Substitutions in a nanobody against a nuclear transport factor 2 family protein

The starting design was a 117-residue nanobody (VHH), modelled against a largely hydrophobic patch on a nuclear transport factor 2 family protein from the Terrabacteria group. All structures and effects of substitutions described here came from computer prediction, and none was measured. Numbering runs sequentially along each chain and follows no antibody scheme.

Target sequence: MNNNEELIYKLYTSFQNKDFKAIQSCYHEDATFTDHAFPNLKGKEPSAMWNMLFGNNDHVEITFDSVQADDYTGQARWIAKYPFSQTGRNVTNVIHASFEFKDGKIVKHEEDFDFNKWSRMAFGPIGFLIGWTPFFKKKIQKTADERLVKYIAKHSEYQN

Starting design: EVQLVESGGGLVQPGGSLRLSCAASGGTISTSIMGWFRQAPGKEREFVAAIFARYGTTAYADSVKGRFTISADNSKNTAYLQMNSLKPEDTAVYYCAKLNLNLRLDWGQGTLVTVSS

The predicted pose of the binder on its target:
């Protein structure tokens, strides 16, 4: 296992253990993160997001596999199982991650998952009606961003 | 208050066609998302099709793609489900749904579709 594969392994084992200092140490200071809910996170924001999502959720279960990397890029598959906080519905989300590395740290982190399937699990019948629409995706992104901004305002370790 | 009234259900032979209608009153469909769901005996209610009436954009369950077509007539405040190449597994009560302002669904009473020889 090369150093970048060890870094990806460290990230996901830190997710499992809720070791948020270890998670933060995996990211380069110039890191970016992108997924369907958080399309443009920078700096300390990816670490803050993970603490916000995992920190108070004792029911989140995380598994991962397919870790592969070279000197420049990497990938993994991971699965999050959790009750969705807004509805209480159970979600099993299968996520494909890709990475770029700089100075032994993650400098670019992109994630993809089936947003429609996630919407159906999280919102039930409503998710079936609206999960395919761009306006719902934008509303999820706006709500997620507002939540993260409030979280960072209360947690000085993620402030610049 | 929004009311949704489905019509057009009935008995049809396999391979046949039916057109379901969902007339809305007390609310406008042109700025909303309309959908069809179905529930077979002993099964959970499942998604069939959706339309964002303003733009005409649609989505379908995999089991009905290519056979069913959802449409809307904003002037009649009515959504439609054209069902072609019907199969016995399409037998269900079909429900119309409309997304309301609070991100909740208004439901119709349902119309029975039976596909049998």
């Amino acid at each position: 296992m090369n150093n970048n594969e060890e870094l990806i392994y460290k990230l996901y084992t830190s997710f499992q253990n809720k070791d948020f200092k270890a998670i933060q140490s995996c990211y380069h200071e110039d890191a970016t993160f992108t997924d369907h809910a958080f399309p443009n996170l920078k700096g300390k924001e990816p670490s803050a997001m993970w603490n916000m999502l995992f920190g108070n959720n004792d029911h989140v279960e995380i598994t991962f596999d397919s870790v592969q990397a070279d000197d420049y890029t990497g990938q993994a598959r991971w699965i999050a199982k959790y009750p969705f906080s807004q509805t209480g519905r159970n979600v099993t989300n299968v996520i494909h991650a890709s990475f770029e590395f700089k100075d032994g740290k993650i400098v670019k982190h992109e994630e993809d998952f089936d947003f429609n399937k996630w919407s159906r699990m999280a919102f039930g019948p409503i998710g079936f009606l609206i999960g395919w629409t761009p306006f719902f995706k934008k509303k999820i992104q706006k709500t997620a961003d507002e939540r993260l901004v409030k979280y960072i305002a209360k947690h000085s370790e993620y402030q610049n | 208050e929004v009311q949704l009234v489905e019509s057009g259900g009935g008995l049809v032979q396999p391979g046949g066609s039916l057109r379901l209608s969902c007339a809305a009153s007390g609310g406008t469909i042109s700025t909303s998302i309309m959908g069809w769901f179905r529930q077979a005996p002993g099964k959970e209610r499942e998604f069939v099709a959706a339309i964002f009436a303003r733009y005409g954009t649609t989505a379908y369950a995999d089991s009905v793609k290519g056979r069913f077509t959802i449409s809307a007539d904003n002037s009649k405040n009515t959504a439609y489900l054209q069902m072609n190449s019907l199969k016995p597994e399409d037998t269900a009560v079909y429900y119309c749904a409309k997304l309301n302002l609070n991100l909740r669904l208004d439901w119709g009473q349902g119309t029975l579709v039976t596909v049998s020889s």

The patch comprised the target's helical residues Pro125, Ile126, Phe128, Leu129, Ile130, Phe135 and Lys139, and its loop residue Trp132. The nanobody's Ile33, in CDR1, lay against Leu129, Ile130 and Phe135. In CDR2, Ala50, Thr57 and Ala59 met Trp132, Ala50 also reached Leu129, and Phe52 met Phe135. In CDR3, Leu103 rested on Lys139, and Leu105 on Pro125, Ile126 and Leu129. Framework residues Phe37 and Phe47 covered Phe128, with Phe37 extending to Pro125 and Leu129. Each mutant was made from, and compared with, the best design so far, called the working design. All substitutions were in the nanobody.

With Ile51→Asp in CDR2, predicted binding was weaker than for the starting design. Ile51 had only grazed the target's Trp132, yet the mutant could not be placed confidently. This position usually faces a nanobody's core, so a buried charge may have unsettled CDR2.

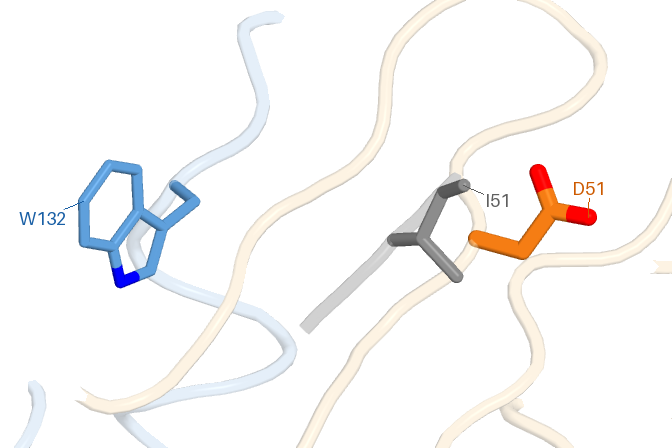
Ile51→Asp near the target's Trp132, with the old side chain gray, the new one orange and target residues blue, as in all close-ups. In every panel, a dashed line is a polar contact in that particular model; the text goes by what most predictions agree on, which may be fewer bonds.

Between the working design and the Ile33→Ala mutant, the better predicted binder was the mutant, which became the working design. Ala33 kept the target's Leu129 but gave up Ile130 and Phe135. The nanobody's Phe52 picked up Ile130, Tyr55 reached Phe135 and Leu99 reached Ile126, while Phe37 and Leu105 lost Leu129. Removing a branched side chain apparently let the surrounding loops settle better onto the patch.

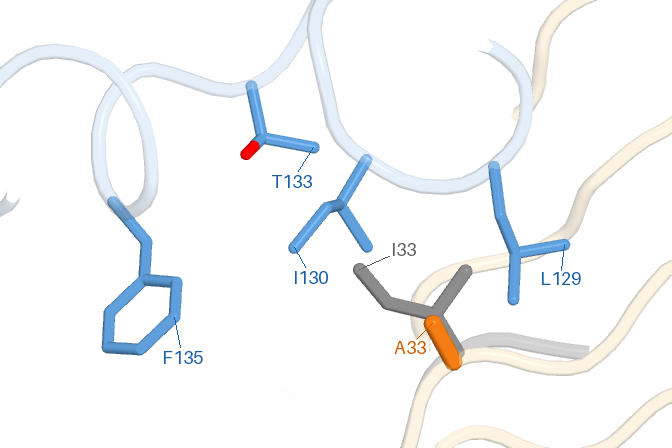
Ile33→Ala with the target's Leu129, Ile130, Thr133 and Phe135.

Ala33→Ile/Thr57→Lys gave a loss in predicted affinity. Ala33 had touched the target's Leu129 and Thr57 its Trp132, whereas the mutant had no reliable placement. Restoring isoleucine undid the preceding gain and could explain the loss, so the effect of the long, charged lysine remained uncertain.

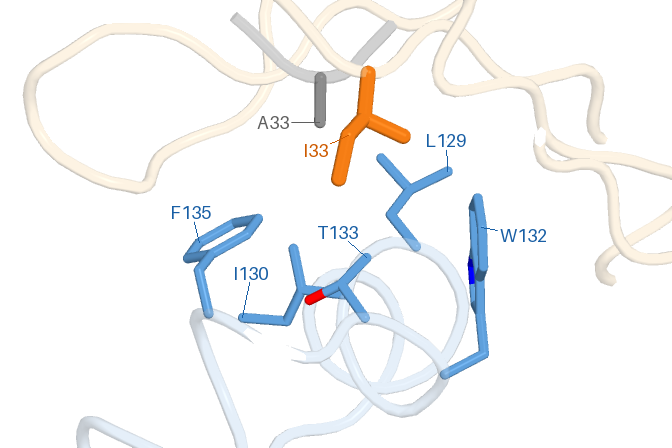
The Ala33→Ile substitution with the target's Leu129, Ile130, Trp132, Thr133 and Phe135.

The Ala33→Gln mutant was predicted to bind far less strongly than the working design. Alanine's methyl group had rested on the target's Leu129, and with glutamine no dependable complex emerged. A longer, polar side chain probably found neither room nor hydrogen-bond partners there.

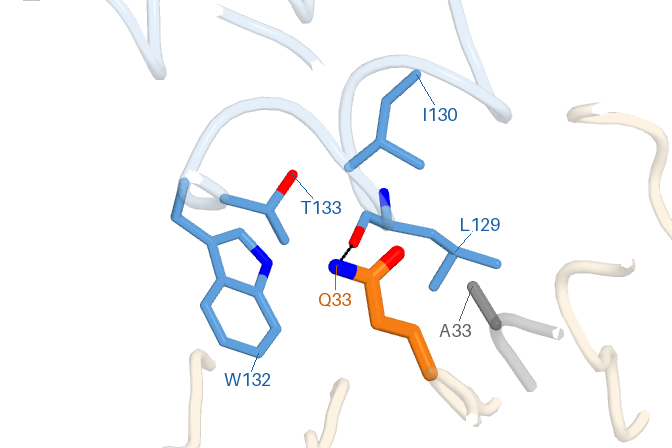
Ala33→Gln with the target's Leu129, Ile130, Trp132 and Thr133.

On making Thr58→Trp in CDR2, predicted recognition of the target stayed about the same, and the substitution was not kept. Both residues only brushed the target's Trp132. The side chain likely pointed away from the patch, where a large ring added little.

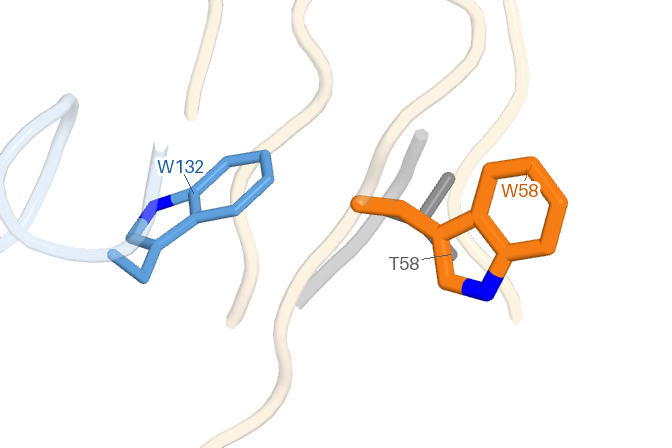
Thr58→Trp near the target's Trp132.

Judged against the working design, the Leu103→Asn mutant's predicted hold was far looser. Leu103 had by then only skimmed the target's Ile126 and Lys139, but with asparagine the binding arrangement became uncertain. Such light contacts did not explain so large a loss, though this part of CDR3 may have needed a bulkier, less polar side chain.

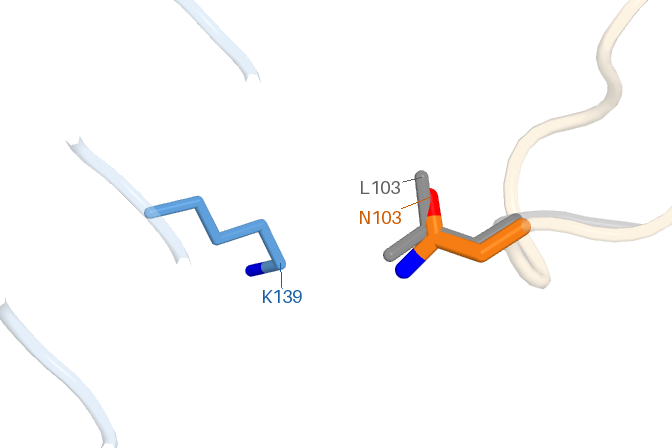
Leu103→Asn, laid onto the earlier design's pose, with the target's Lys139.

With Thr57→Val in place, predicted binding was weaker than for the working design. Valine lay against the target's Trp132 just as threonine had, so the contacts did not account for the difference. The two are similar in shape, which suggested some role for threonine's hydroxyl group.

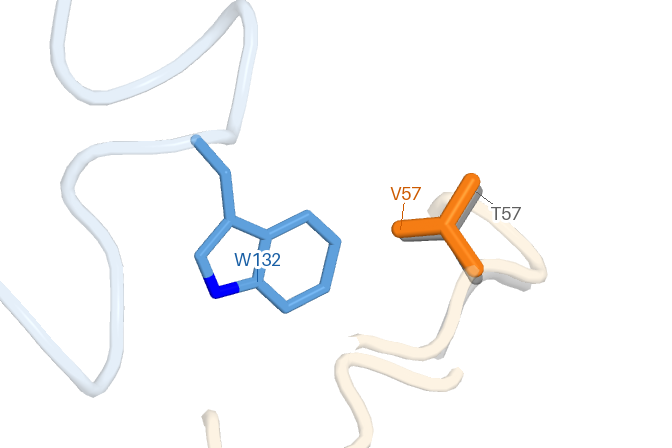
Thr57→Val beside the target's Trp132.

Of the working design and the Phe52→His mutant, the working design was by far the better predicted binder. Phe52 had covered the target's Ile130 and Phe135, while the histidine mutant could not be positioned with confidence. Histidine retained a ring but a much more polar one, presumably a poor match for these oily neighbours.

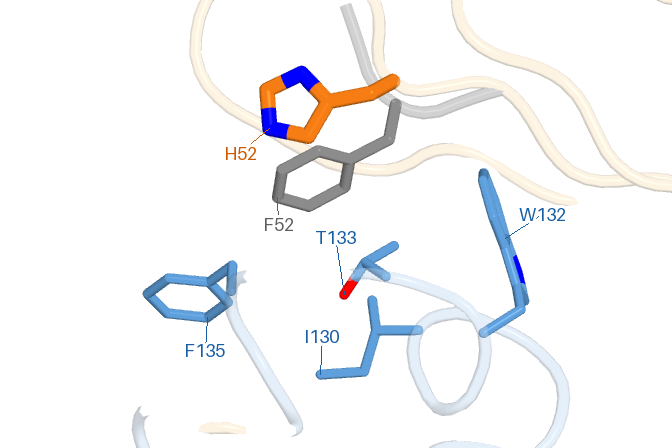
Phe52→His, laid onto the earlier design's pose, with the target's Ile130, Trp132, Thr133 and Phe135.

Leu105→Phe brought a large loss in predicted affinity. Leucine had fitted against the target's Pro125 and Ile126, and phenylalanine left the complex poorly defined. Hydrophobicity alone seemed insufficient, perhaps because the larger, rigid ring did not fit.

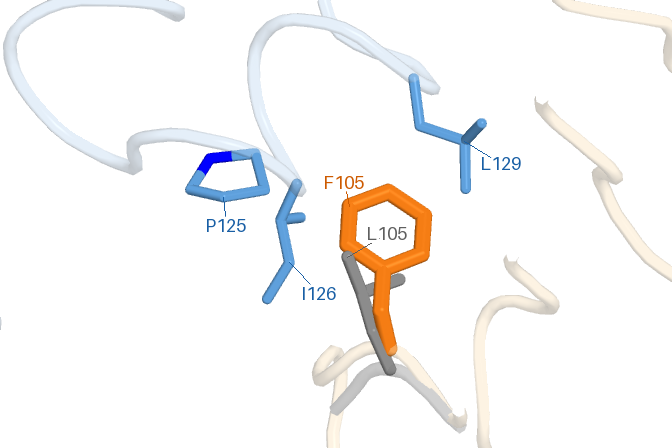
Leu105→Phe, laid onto the earlier design's pose, with the target's Pro125, Ile126 and Leu129.

The Leu105→Asp mutant was expected to bind far less strongly than the working design. It too lacked a trustworthy placement. A carboxylate would be costly to bury against the target's Pro125 and Ile126, where leucine had sat. Together, the two mutants suggested that both shape and nonpolar character mattered here.

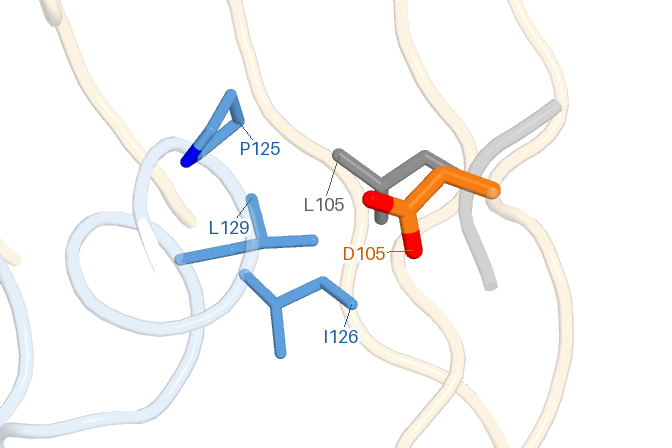
Leu105→Asp, laid onto the earlier design's pose, with the target's Pro125, Ile126 and Leu129.

When Ala33→Lys was made, predicted recognition deteriorated sharply. Alanine's contact with the target's Leu129 gave way to an uncertain arrangement. Isoleucine, glutamine and lysine had all fared worse than alanine, suggesting a tight space in which polarity or charge carried a further penalty.

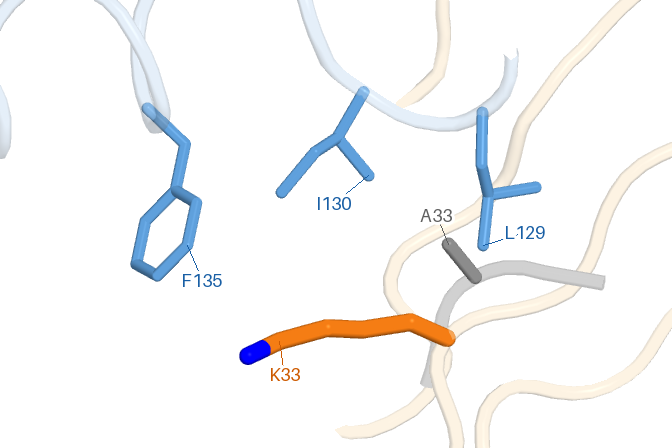
Ala33→Lys with the target's Leu129, Ile130 and Phe135.

Compared with the working design, the Ala59→Leu mutant had a far looser predicted hold. Ala59 had sat against the target's Trp132, and with leucine no convincing complex formed. The indole ring probably lay too close to the CDR2 backbone to admit three more carbons.

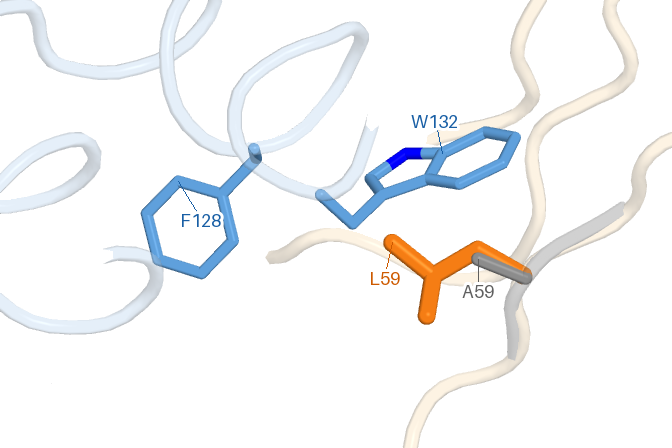
Ala59→Leu, laid onto the earlier design's pose, with the target's Phe128 and Trp132.

With Phe52→Met in place, predicted binding was stronger, and this mutant became the working design. Phenylalanine had met the target's Ile130 and Phe135, whereas methionine lay against its loop residues Trp132 and Thr133. The nanobody's Tyr55 also lost Phe135. Methionine is nonpolar, unlike histidine, and more flexible than phenylalanine, which may have let it follow the loop's contour.

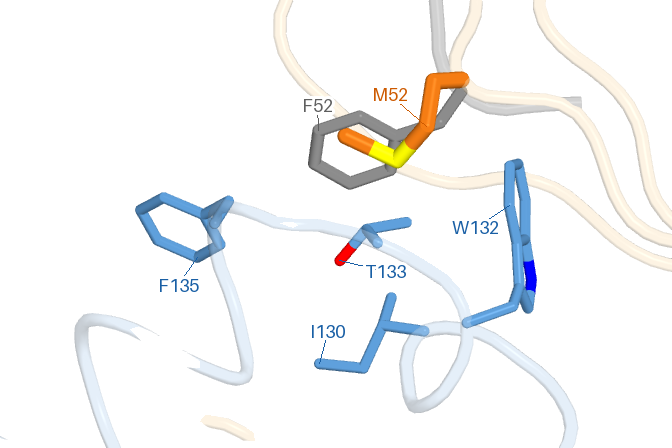
Phe52→Met with the target's Ile130, Trp132, Thr133 and Phe135.

Between the working design and the Leu103→Tyr mutant, neither was clearly the better predicted binder, so leucine stayed. Tyrosine rested on the target's Ile130 and Lys139, where leucine had only skirted Ile126 and Lys139. A ring could evidently be accommodated, but the cost of partly burying its hydroxyl may have offset the fuller contact.

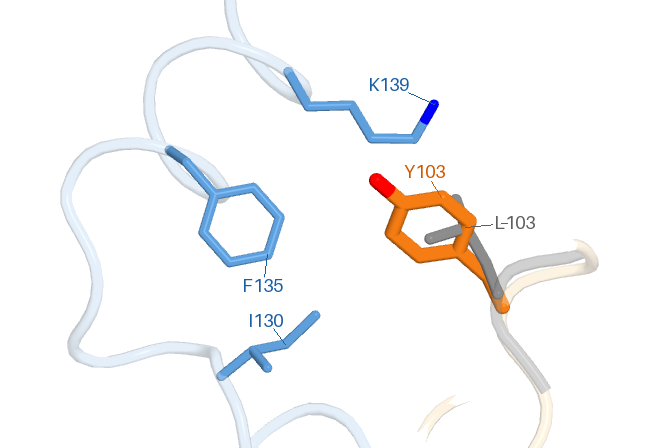
Leu103→Tyr with the target's Ile130, Phe135 and Lys139.

Asn100→Asp/Leu103→Phe gave a large gain in predicted affinity and became the working design. In place of leucine's glancing contacts, Phe103 nestled against the target's Phe135, Phe136 and Lys139, surroundings that suit a nonpolar ring. Position 100, also in CDR3, made no consistent target contact with either side chain. The nanobody's Phe37 and Ala97 gained Leu129 and Met52 gained Ile130, while Leu105 left Pro125 and Ile126. The contacts pointed toward Phe103, but neither substitution was tested alone, and Asp100 could have influenced the loop's shape.

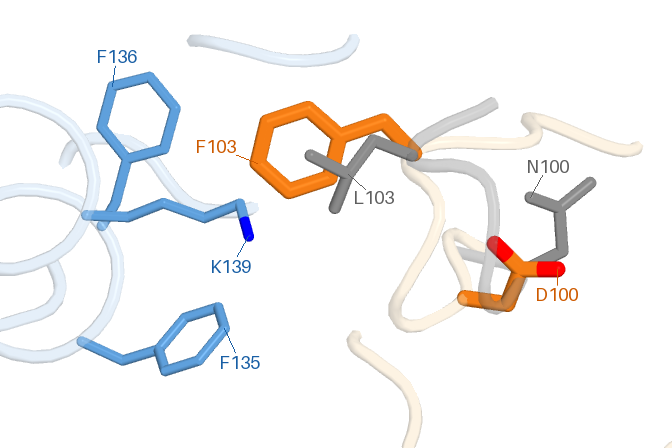
Asn100→Asp/Leu103→Phe with the target's Phe135, Phe136 and Lys139.

The best design overall carried Ile33→Ala/Phe52→Met/Asn100→Asp/Leu103→Phe. It was predicted to bind far better than the starting design, with a confidently modelled interface.

Final design: EVQLVESGGGLVQPGGSLRLSCAASGGTISTSAMGWFRQAPGKEREFVAAIMARYGTTAYADSVKGRFTISADNSKNTAYLQMNSLKPEDTAVYYCAKLDLNFRLDWGQGTLVTVSS

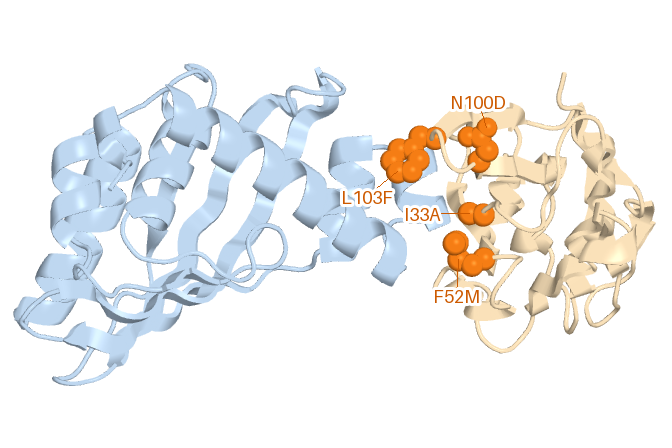
The final complex, with the target pale blue, the nanobody pale orange and side chains that differ from the start as orange spheres.

Overall, the predictions favored a closely fitted, nonpolar binding surface. The target's Leu129 was central, surrounded by the nanobody's Ala33, Phe37, Ala50, Ala97 and Leu99, the last also covering Ile126 and Ile130. Framework residues Phe37, Phe47 and Trp107 covered the target's Pro125 and Phe128 between them, while Ala50, Met52, Thr57 and Ala59 enclosed its Trp132. Among the side chains tried, the predictions favored small alanines at nanobody positions 33 and 59, flexible methionine at 52, threonine at 57 and, in combination with Asp100, phenylalanine at 103 facing the target's Phe135, Phe136 and Lys139. Ile51 and Leu105 were best left alone, although Leu105 no longer lay against the target in the final design. The changes to avoid, by these predictions, were added bulk at 33, 59 or 105, and polar or charged replacements at 33, 51, 52 or 105, along with asparagine at 103.